Scientist: A helix-borne phenylalanine lies beside an exposed strand in our target, the PKHD-type hydroxylase HNE_1625 from Hyphomonas neptunium.

The target is: MIVIENILGQDVLTEVAAALRELRWEDGRNTAGATARRVKRNQQADLSSRTGSKVREVLLEAVKRHPVVEAYARPLKFAPPLISCSGEGDAYGLHIDNPVMGKGDARLRTDLSFTLFLSPPESYDGGELEIETVFKTESVKLPAGSMVIYPSTELHRVTPVTSGERFVFVGWIQSAIKDAAQRAILFDVTNLKAGLARRFPPGSPELLTLAKTESNLIRMWSDI

The starting 63-residue minibinder is: MYIVRQIPGDDDDEMAFEITNRDGDDPIYVFATPAPDGWDVTIRPEPDDEENAVTFFLPRFRS

The two are predicted to dock like this:
Amino acid sequence: MIVIENILGQDVLTEVAAALRELRWEDGRNTAGATARRVKRNQQADLSSRTGSKVREVLLEAVKRHPVVEAYARPLKFAPPLISCSGEGDAYGLHIDNPVMGKGDARLRTDLSFTLFLSPPESYDGGELEIETVFKTESVKLPAGSMVIYPSTELHRVTPVTSGERFVFVGWIQSAIKDAAQRAILFDVTNLKAGLARRFPPGSPELLTLAKTESNLIRMWSDI
Amino acid sequence: MYIVRQIPGDDDDEMAFEITNRDGDDPIYVFATPAPDGWDVTIRPEPDDEENAVTFFLPRFRS
């Protein structure tokens, strides 16, 4: 998983906060599969309005244009994203997301999930995103304008919100690289190549071999 | 876990990042400029060291 800090600037956050006050809110269970529906207690924004469509476009474009999102996730398709609000007494129990979303040409495999935080962490209590990894549960509660990306293959939950309001922008990505371990290896190789640029000159055999390896892993593992 | 922190770019269309692992040792400095089918990416040893930078292309898979 990765954390991307400050993907949204303060001017955008101010605009988004204003838009959130105009949106209509619906029961969040309306967008959940049967298993998740039993453990989901929150609100979802109606994004069909002019304001909702515009805020979704602004937020999704910020994610899509980010080069580290590209390098980590290798996106082919984005599912229609959600804006969620969790207030006092809301929670989202332990679950796994649907492995497939959408219909027709919009149908995708959910390889990665992202959560872009829209509320300042000091403005609400609880509401940690907890992601079960192989060895431990990661607890994630980021500043407004910061995002986490993690494999959709992981069980996760949102801890109870005991005060304030947790606003998040949530989406799903189909990657060109289906396998989570292959994406992790490729991202490690990309970062290792970048790190060794501090120790080796441009055009060195070491950096050329890493560039060759990275490029050939992309050829071997991507499916476009 | 990697943490990506935005840093000042050289130009308005250039995005710049510090990438660290959880331990915060050995940061990577990345400078990315939009290109037609992806990004032109430059890796610098230090944020201000353009002379020893390594450049490559990051392709976008989305059409």

Colleague: Every structure and binding outcome here is computed, not measured. Each candidate makes replacements in the incumbent, the best binder so far.

Scientist: Binder Met1 and Ile3 touch target Met1 and Glu5, while binder Val4 pairs with that strand and touches target Ile4 and Val68. True or false: p.Met1Leu, p.Ile3Met and p.Val4Glu cost binding.

Colleague: Probably true, by prediction, so the incumbent stays. No reliable pose emerges, perhaps because glutamate brings charge into a hydrophobic spot.

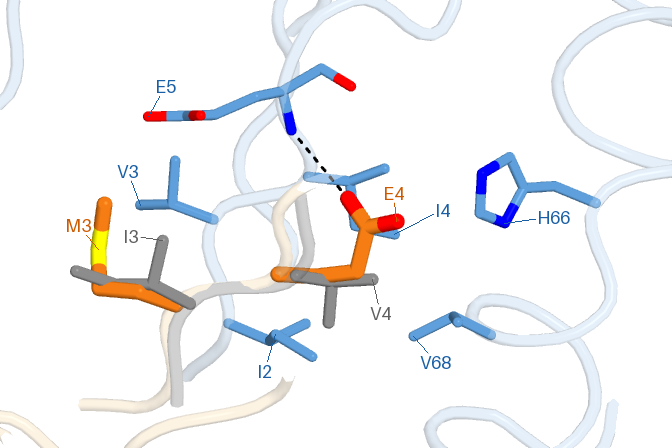
Replacements p.Val4Glu and p.Ile3Met near target Ile4, Glu5 and Val68, with old side chains gray, new ones orange and target residues blue. Throughout, dashed lines are the polar contacts of just the one model drawn; the discussion ignores those that don't recur across predictions.

Scientist: Binder Phe61 touches target Arg74, Ala176 and Ile218, and its backbone hydrogen-bonds to Glu70. Does p.Phe61Leu reduce the hold?

Colleague: No, the predicted hold becomes firmer, and we keep it. Leucine has the same partners, so its contacts leave the gain unexplained.

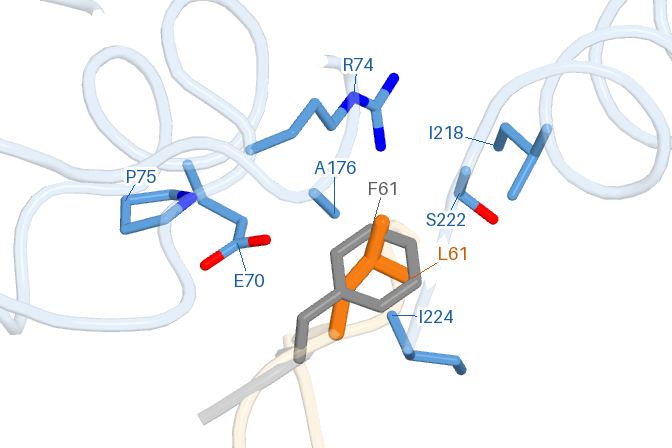
Replacement p.Phe61Leu near target Glu70, Arg74, Ala176 and Ile218.

Scientist: Binder Trp39 rests against target Arg65, Pro67 and Glu70, and binder Ile43 against Ala194 and Ala197. Do p.Trp39Tyr and p.Ile43Leu raise, lower or preserve binding?

Colleague: They raise predicted binding, and both carry forward. Tyrosine adds a hydrogen bond to the target's Arg65 backbone, while leucine retains only Ala194. That bond may help, though neither replacement is isolated.

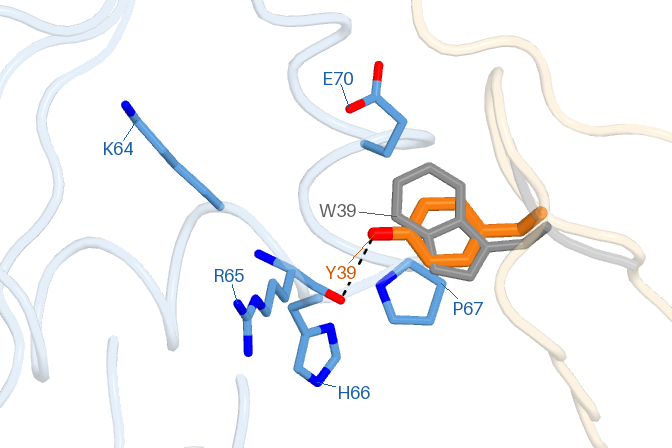
Replacement p.Trp39Tyr near target Arg65, Pro67 and Glu70.

Scientist: Binder Val4 touches target Ile2, Ile4 and Val68; binder Met15 and Arg60 touch Pro67 and Glu70, respectively. Do p.Val4Phe, p.Met15Trp and p.Arg60Lys sacrifice strength?

Colleague: Yes, modelled strength falls, and the incumbent stands. Tryptophan spreads over target Arg65 through Pro67, and lysine keeps Glu70. Phenylalanine reaches target Phe187 but loses Ile2, Ile4 and the backbone bond to Val3, suggesting that bulk disturbs the strand pairing.

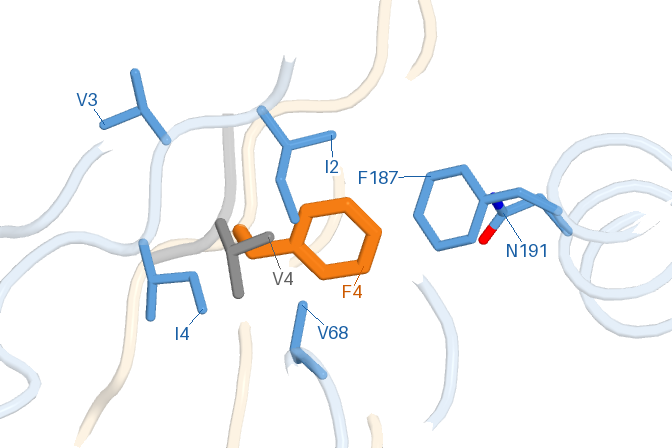
Replacement p.Val4Phe near target Val3, Val68 and Phe187.

Scientist: Binder Val4 pairs with the target strand, Arg22 forms a salt bridge with target Glu138, and Tyr39 bonds to target Arg65. True or false: p.Val4Tyr, p.Arg22Tyr and p.Tyr39Met cost binding.

Colleague: True, the predicted loss is large, so none is kept. The binder has no dependable placement, possibly reflecting crowding at position 4 and lost polar bonds.

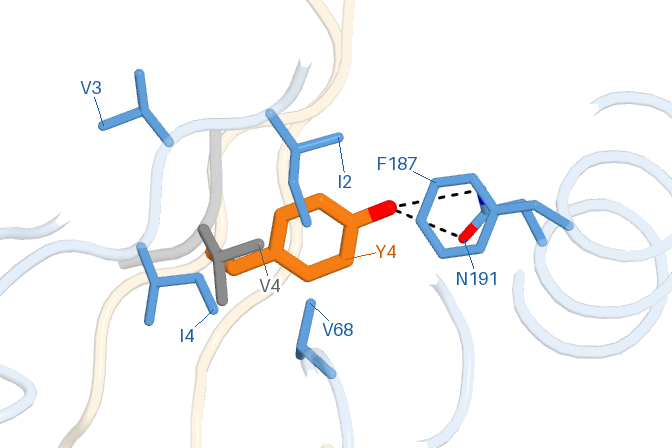
Replacement p.Val4Tyr near target Ile2, Ile4 and Val68.

Scientist: Binder Met15 and Tyr39 both touch target Pro67, and binder Asn52 meets Ala197 and Arg198. Do p.Met15Tyr, p.Tyr39Thr and p.Asn52Ile loosen the hold?

Colleague: Yes, the expected hold is far weaker, and the incumbent remains. The pose is uncertain. Threonine may be too short to reach the target backbone, but any of the three could contribute.

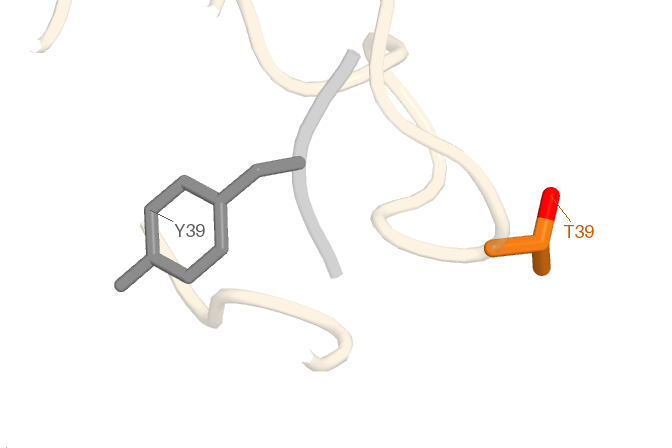
Replacement p.Tyr39Thr, with the old binder superimposed on the new pose.

Scientist: Binder Tyr39 bonds to the target's Arg65 backbone, and binder Glu46 forms a salt bridge with Arg198. Indicate whether p.Tyr39Trp with p.Glu46Trp raises, lowers or preserves binding.

Colleague: It lowers predicted binding, so both are dropped. Binder Trp39 keeps the packing without the hydrogen bond, and Trp46 finds no lasting partner. Either missing polar link could explain it.

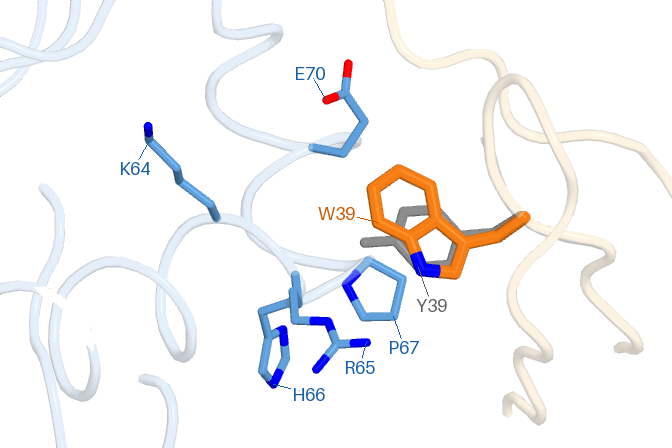
Replacement p.Tyr39Trp near target Arg65, Pro67 and Glu70.

Scientist: Binder Ile3 touches target Glu5, and binder Asn21 has no steady partner. Binder Arg62 bonds to target Lys64 and Glu70 and lies against Pro75, Leu76 and Phe78. Do p.Ile3Thr, p.Asn21Lys and p.Arg62His sacrifice strength?

Colleague: No, computed strength improves, making this the incumbent. Threonine keeps target Glu5, lysine forms a salt bridge with Asp188, and histidine hydrogen-bonds to Glu70 among the same neighbours. The new charge pair may help, as may less positive charge beside target Lys64.

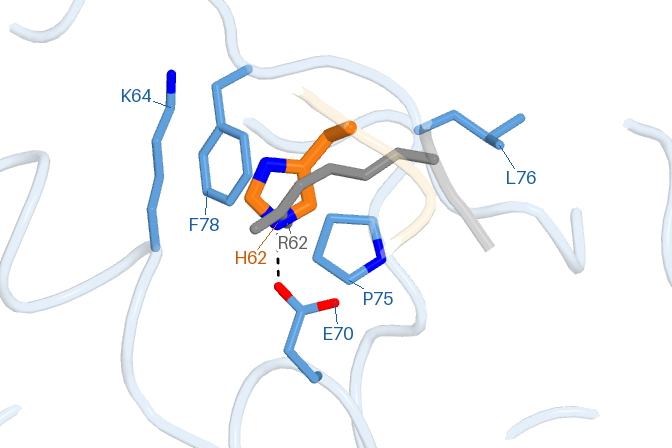
Replacement p.Arg62His near target Lys64, Glu70 and Phe78.

Scientist: Binder Ile28 touches target Asn191 and Ala194, binder Val30 has no stable contact, and Val54 meets target Lys193. True or false: p.Ile28Val, p.Val30Trp and p.Val54Ile cost binding.

Colleague: False; the predicted gain is large, and all three carry forward. Tryptophan spans target Val68, Ala71, Phe187 and Thr190 and hydrogen-bonds to Asn191. Valine keeps the old partners, while isoleucine adds target Ala197 and Leu207. The broad indole plausibly fills a gap between helices, though the credit may be shared.

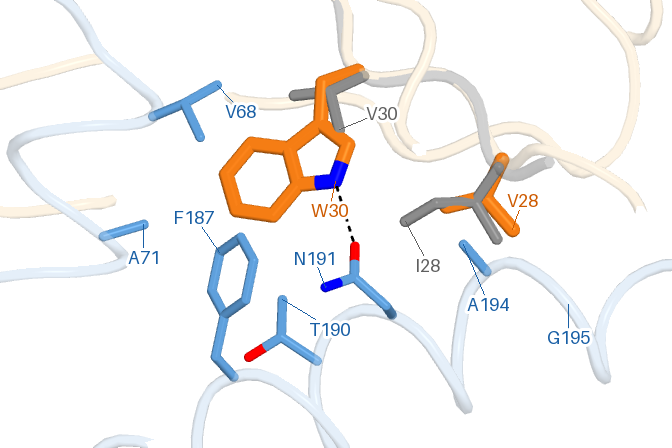
Replacements p.Val30Trp and p.Ile28Val near target Val68, Phe187, Asn191 and Ala194.

Scientist: Binder Trp30 now spans those helices, Lys21 pairs with target Asp188, and Val4 touches target Ile2, Ile4 and Val68. Do p.Val4Ser, p.Lys21Glu and p.Trp30Glu reduce the hold?

Colleague: Yes, the modelled hold is reduced; the incumbent stays. Serine preserves strand pairing but loses target Ile2. Binder Glu21 faces the negative target Asp188, and Glu30 only grazes the target. Repulsion and lost packing are likely causes.

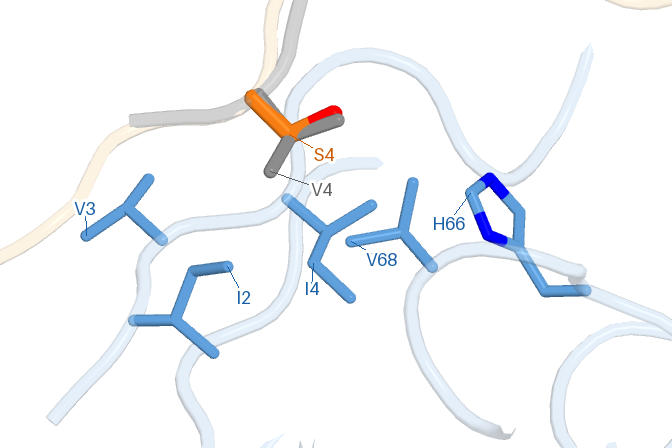
Replacement p.Val4Ser near target Ile2, Ile4 and Val68.

Scientist: Binder Tyr2 and Val4 pair with the target strand, the tyrosine also touching Phe187 and bonding to Asp188. Binder Val28 meets target Asn191 and Ala194. Do p.Tyr2Phe, p.Val4Arg and p.Val28Tyr raise, lower or preserve binding?

Colleague: They lower predicted binding sharply and are discarded. No trustworthy arrangement appears. Burying arginine may be costly, and phenylalanine lacks the hydroxyl to bond with target Asp188.

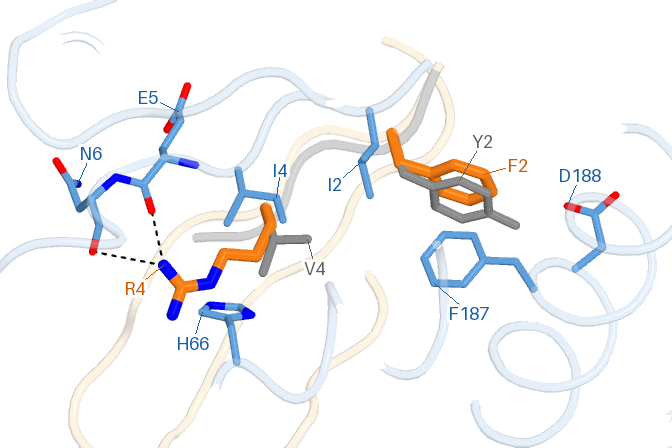
Replacements p.Val4Arg and p.Tyr2Phe near target Ile4, Phe187 and Asp188.

Scientist: Binder Ile19 touches target Val68, while binder Thr55 has no regular partner. Do p.Ile19Val and p.Thr55Asp sacrifice strength?

Colleague: No, predicted strength is roughly preserved, leaving the incumbent in place. Valine touches target Phe187 instead, apparently an even hydrophobic trade, and aspartate stays unengaged.

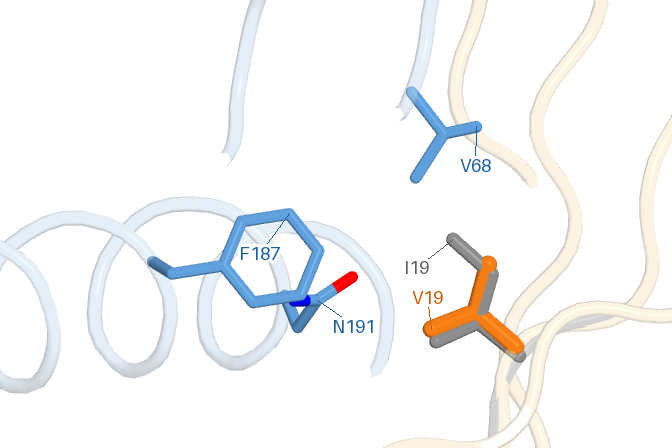
Replacement p.Ile19Val near target Val68, Phe187 and Asn191.

Scientist: Binder Trp30 contacts target Val68, Ala71, Phe187, Thr190 and Asn191. True or false: p.Trp30Val alone costs binding.

Colleague: True, predicted binding falls, so tryptophan stays. Valine makes no steady contact, and binder Leu43 and Phe56 lose target Thr190. This isolates a contribution from tryptophan, probably through its reach across both helices.

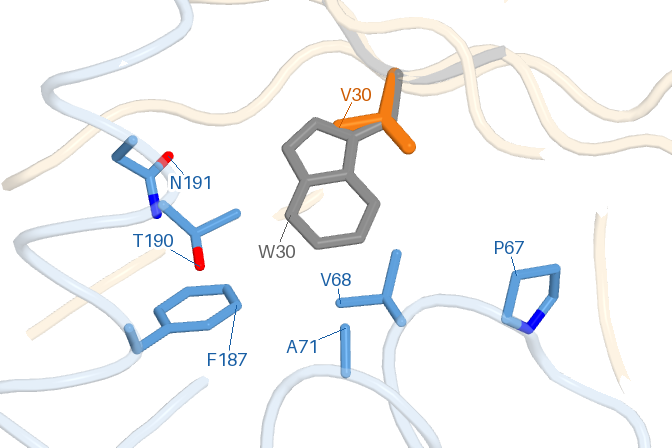
Replacement p.Trp30Val near target Val68, Ala71, Phe187 and Asn191.

Scientist: Binder Glu18 lacks a steady partner, Lys21 pairs with target Asp188, and His62 bonds to target Glu70 beside Lys64 and Phe78. Do p.Glu18His, p.Lys21Phe and p.His62Arg reduce the hold?

Colleague: Yes, the predicted hold is greatly reduced, and none is kept. Binder His18 stays unengaged, and phenylalanine trades the salt bridge for contact with target Asn191. Arginine pairs with target Glu70 but loses Phe78 and puts positive charge near Lys64. Poorer charge matching may be responsible.

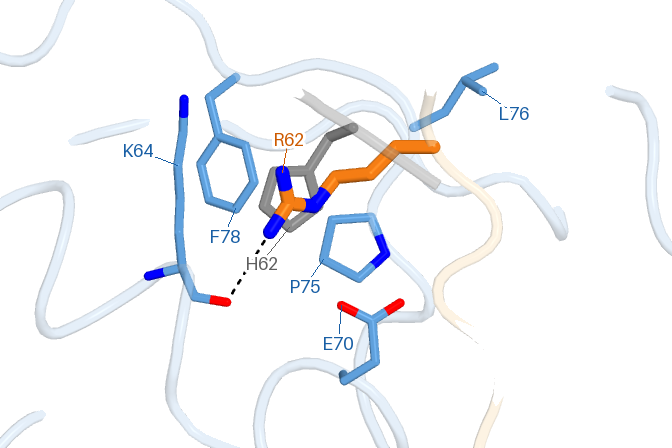
Replacement p.His62Arg near target Lys64, Glu70 and Phe78.

Scientist: Which design is best overall?

Colleague: The incumbent, carrying p.Ile3Thr, p.Asn21Lys, p.Ile28Val, p.Val30Trp, p.Trp39Tyr, p.Ile43Leu, p.Val54Ile, p.Phe61Leu and p.Arg62His. It is predicted to bind far better than the start, with a confidently modelled interface.

Its sequence is: MYTVRQIPGDDDDEMAFEITKRDGDDPVYWFATPAPDGYDVTLRPEPDDEENAITFFLPRLHS

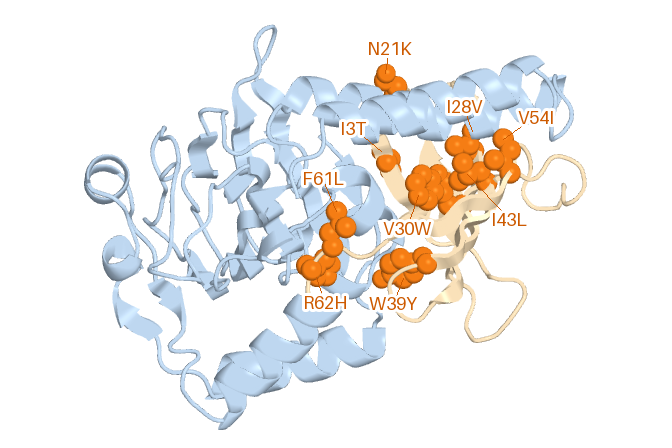
The final complex, with the target pale blue, the binder pale orange and side chains that differ from the start as orange spheres.

Scientist: What does this target want from a binder?

Colleague: The predictions favor tryptophan at binder position 30, spanning target Val68 and Phe187, and strand pairing through binder Tyr2 and a compact, hydrophobic Val4. They also favor binder Lys21 opposite target Asp188, Tyr39 bonding to the target backbone, Leu61 and His62 by target Glu70, and aliphatic side chains at binder positions 28, 43 and 54 along the helix bearing target Ala194.

They disfavor shrinking binder Trp30, putting bulk or charge at position 4, losing the hydroxyl at 39, and placing like charges beside target Asp188 or Lys64. Only positions 30 and 61 are changed alone, so the other preferences are inferences from grouped replacements.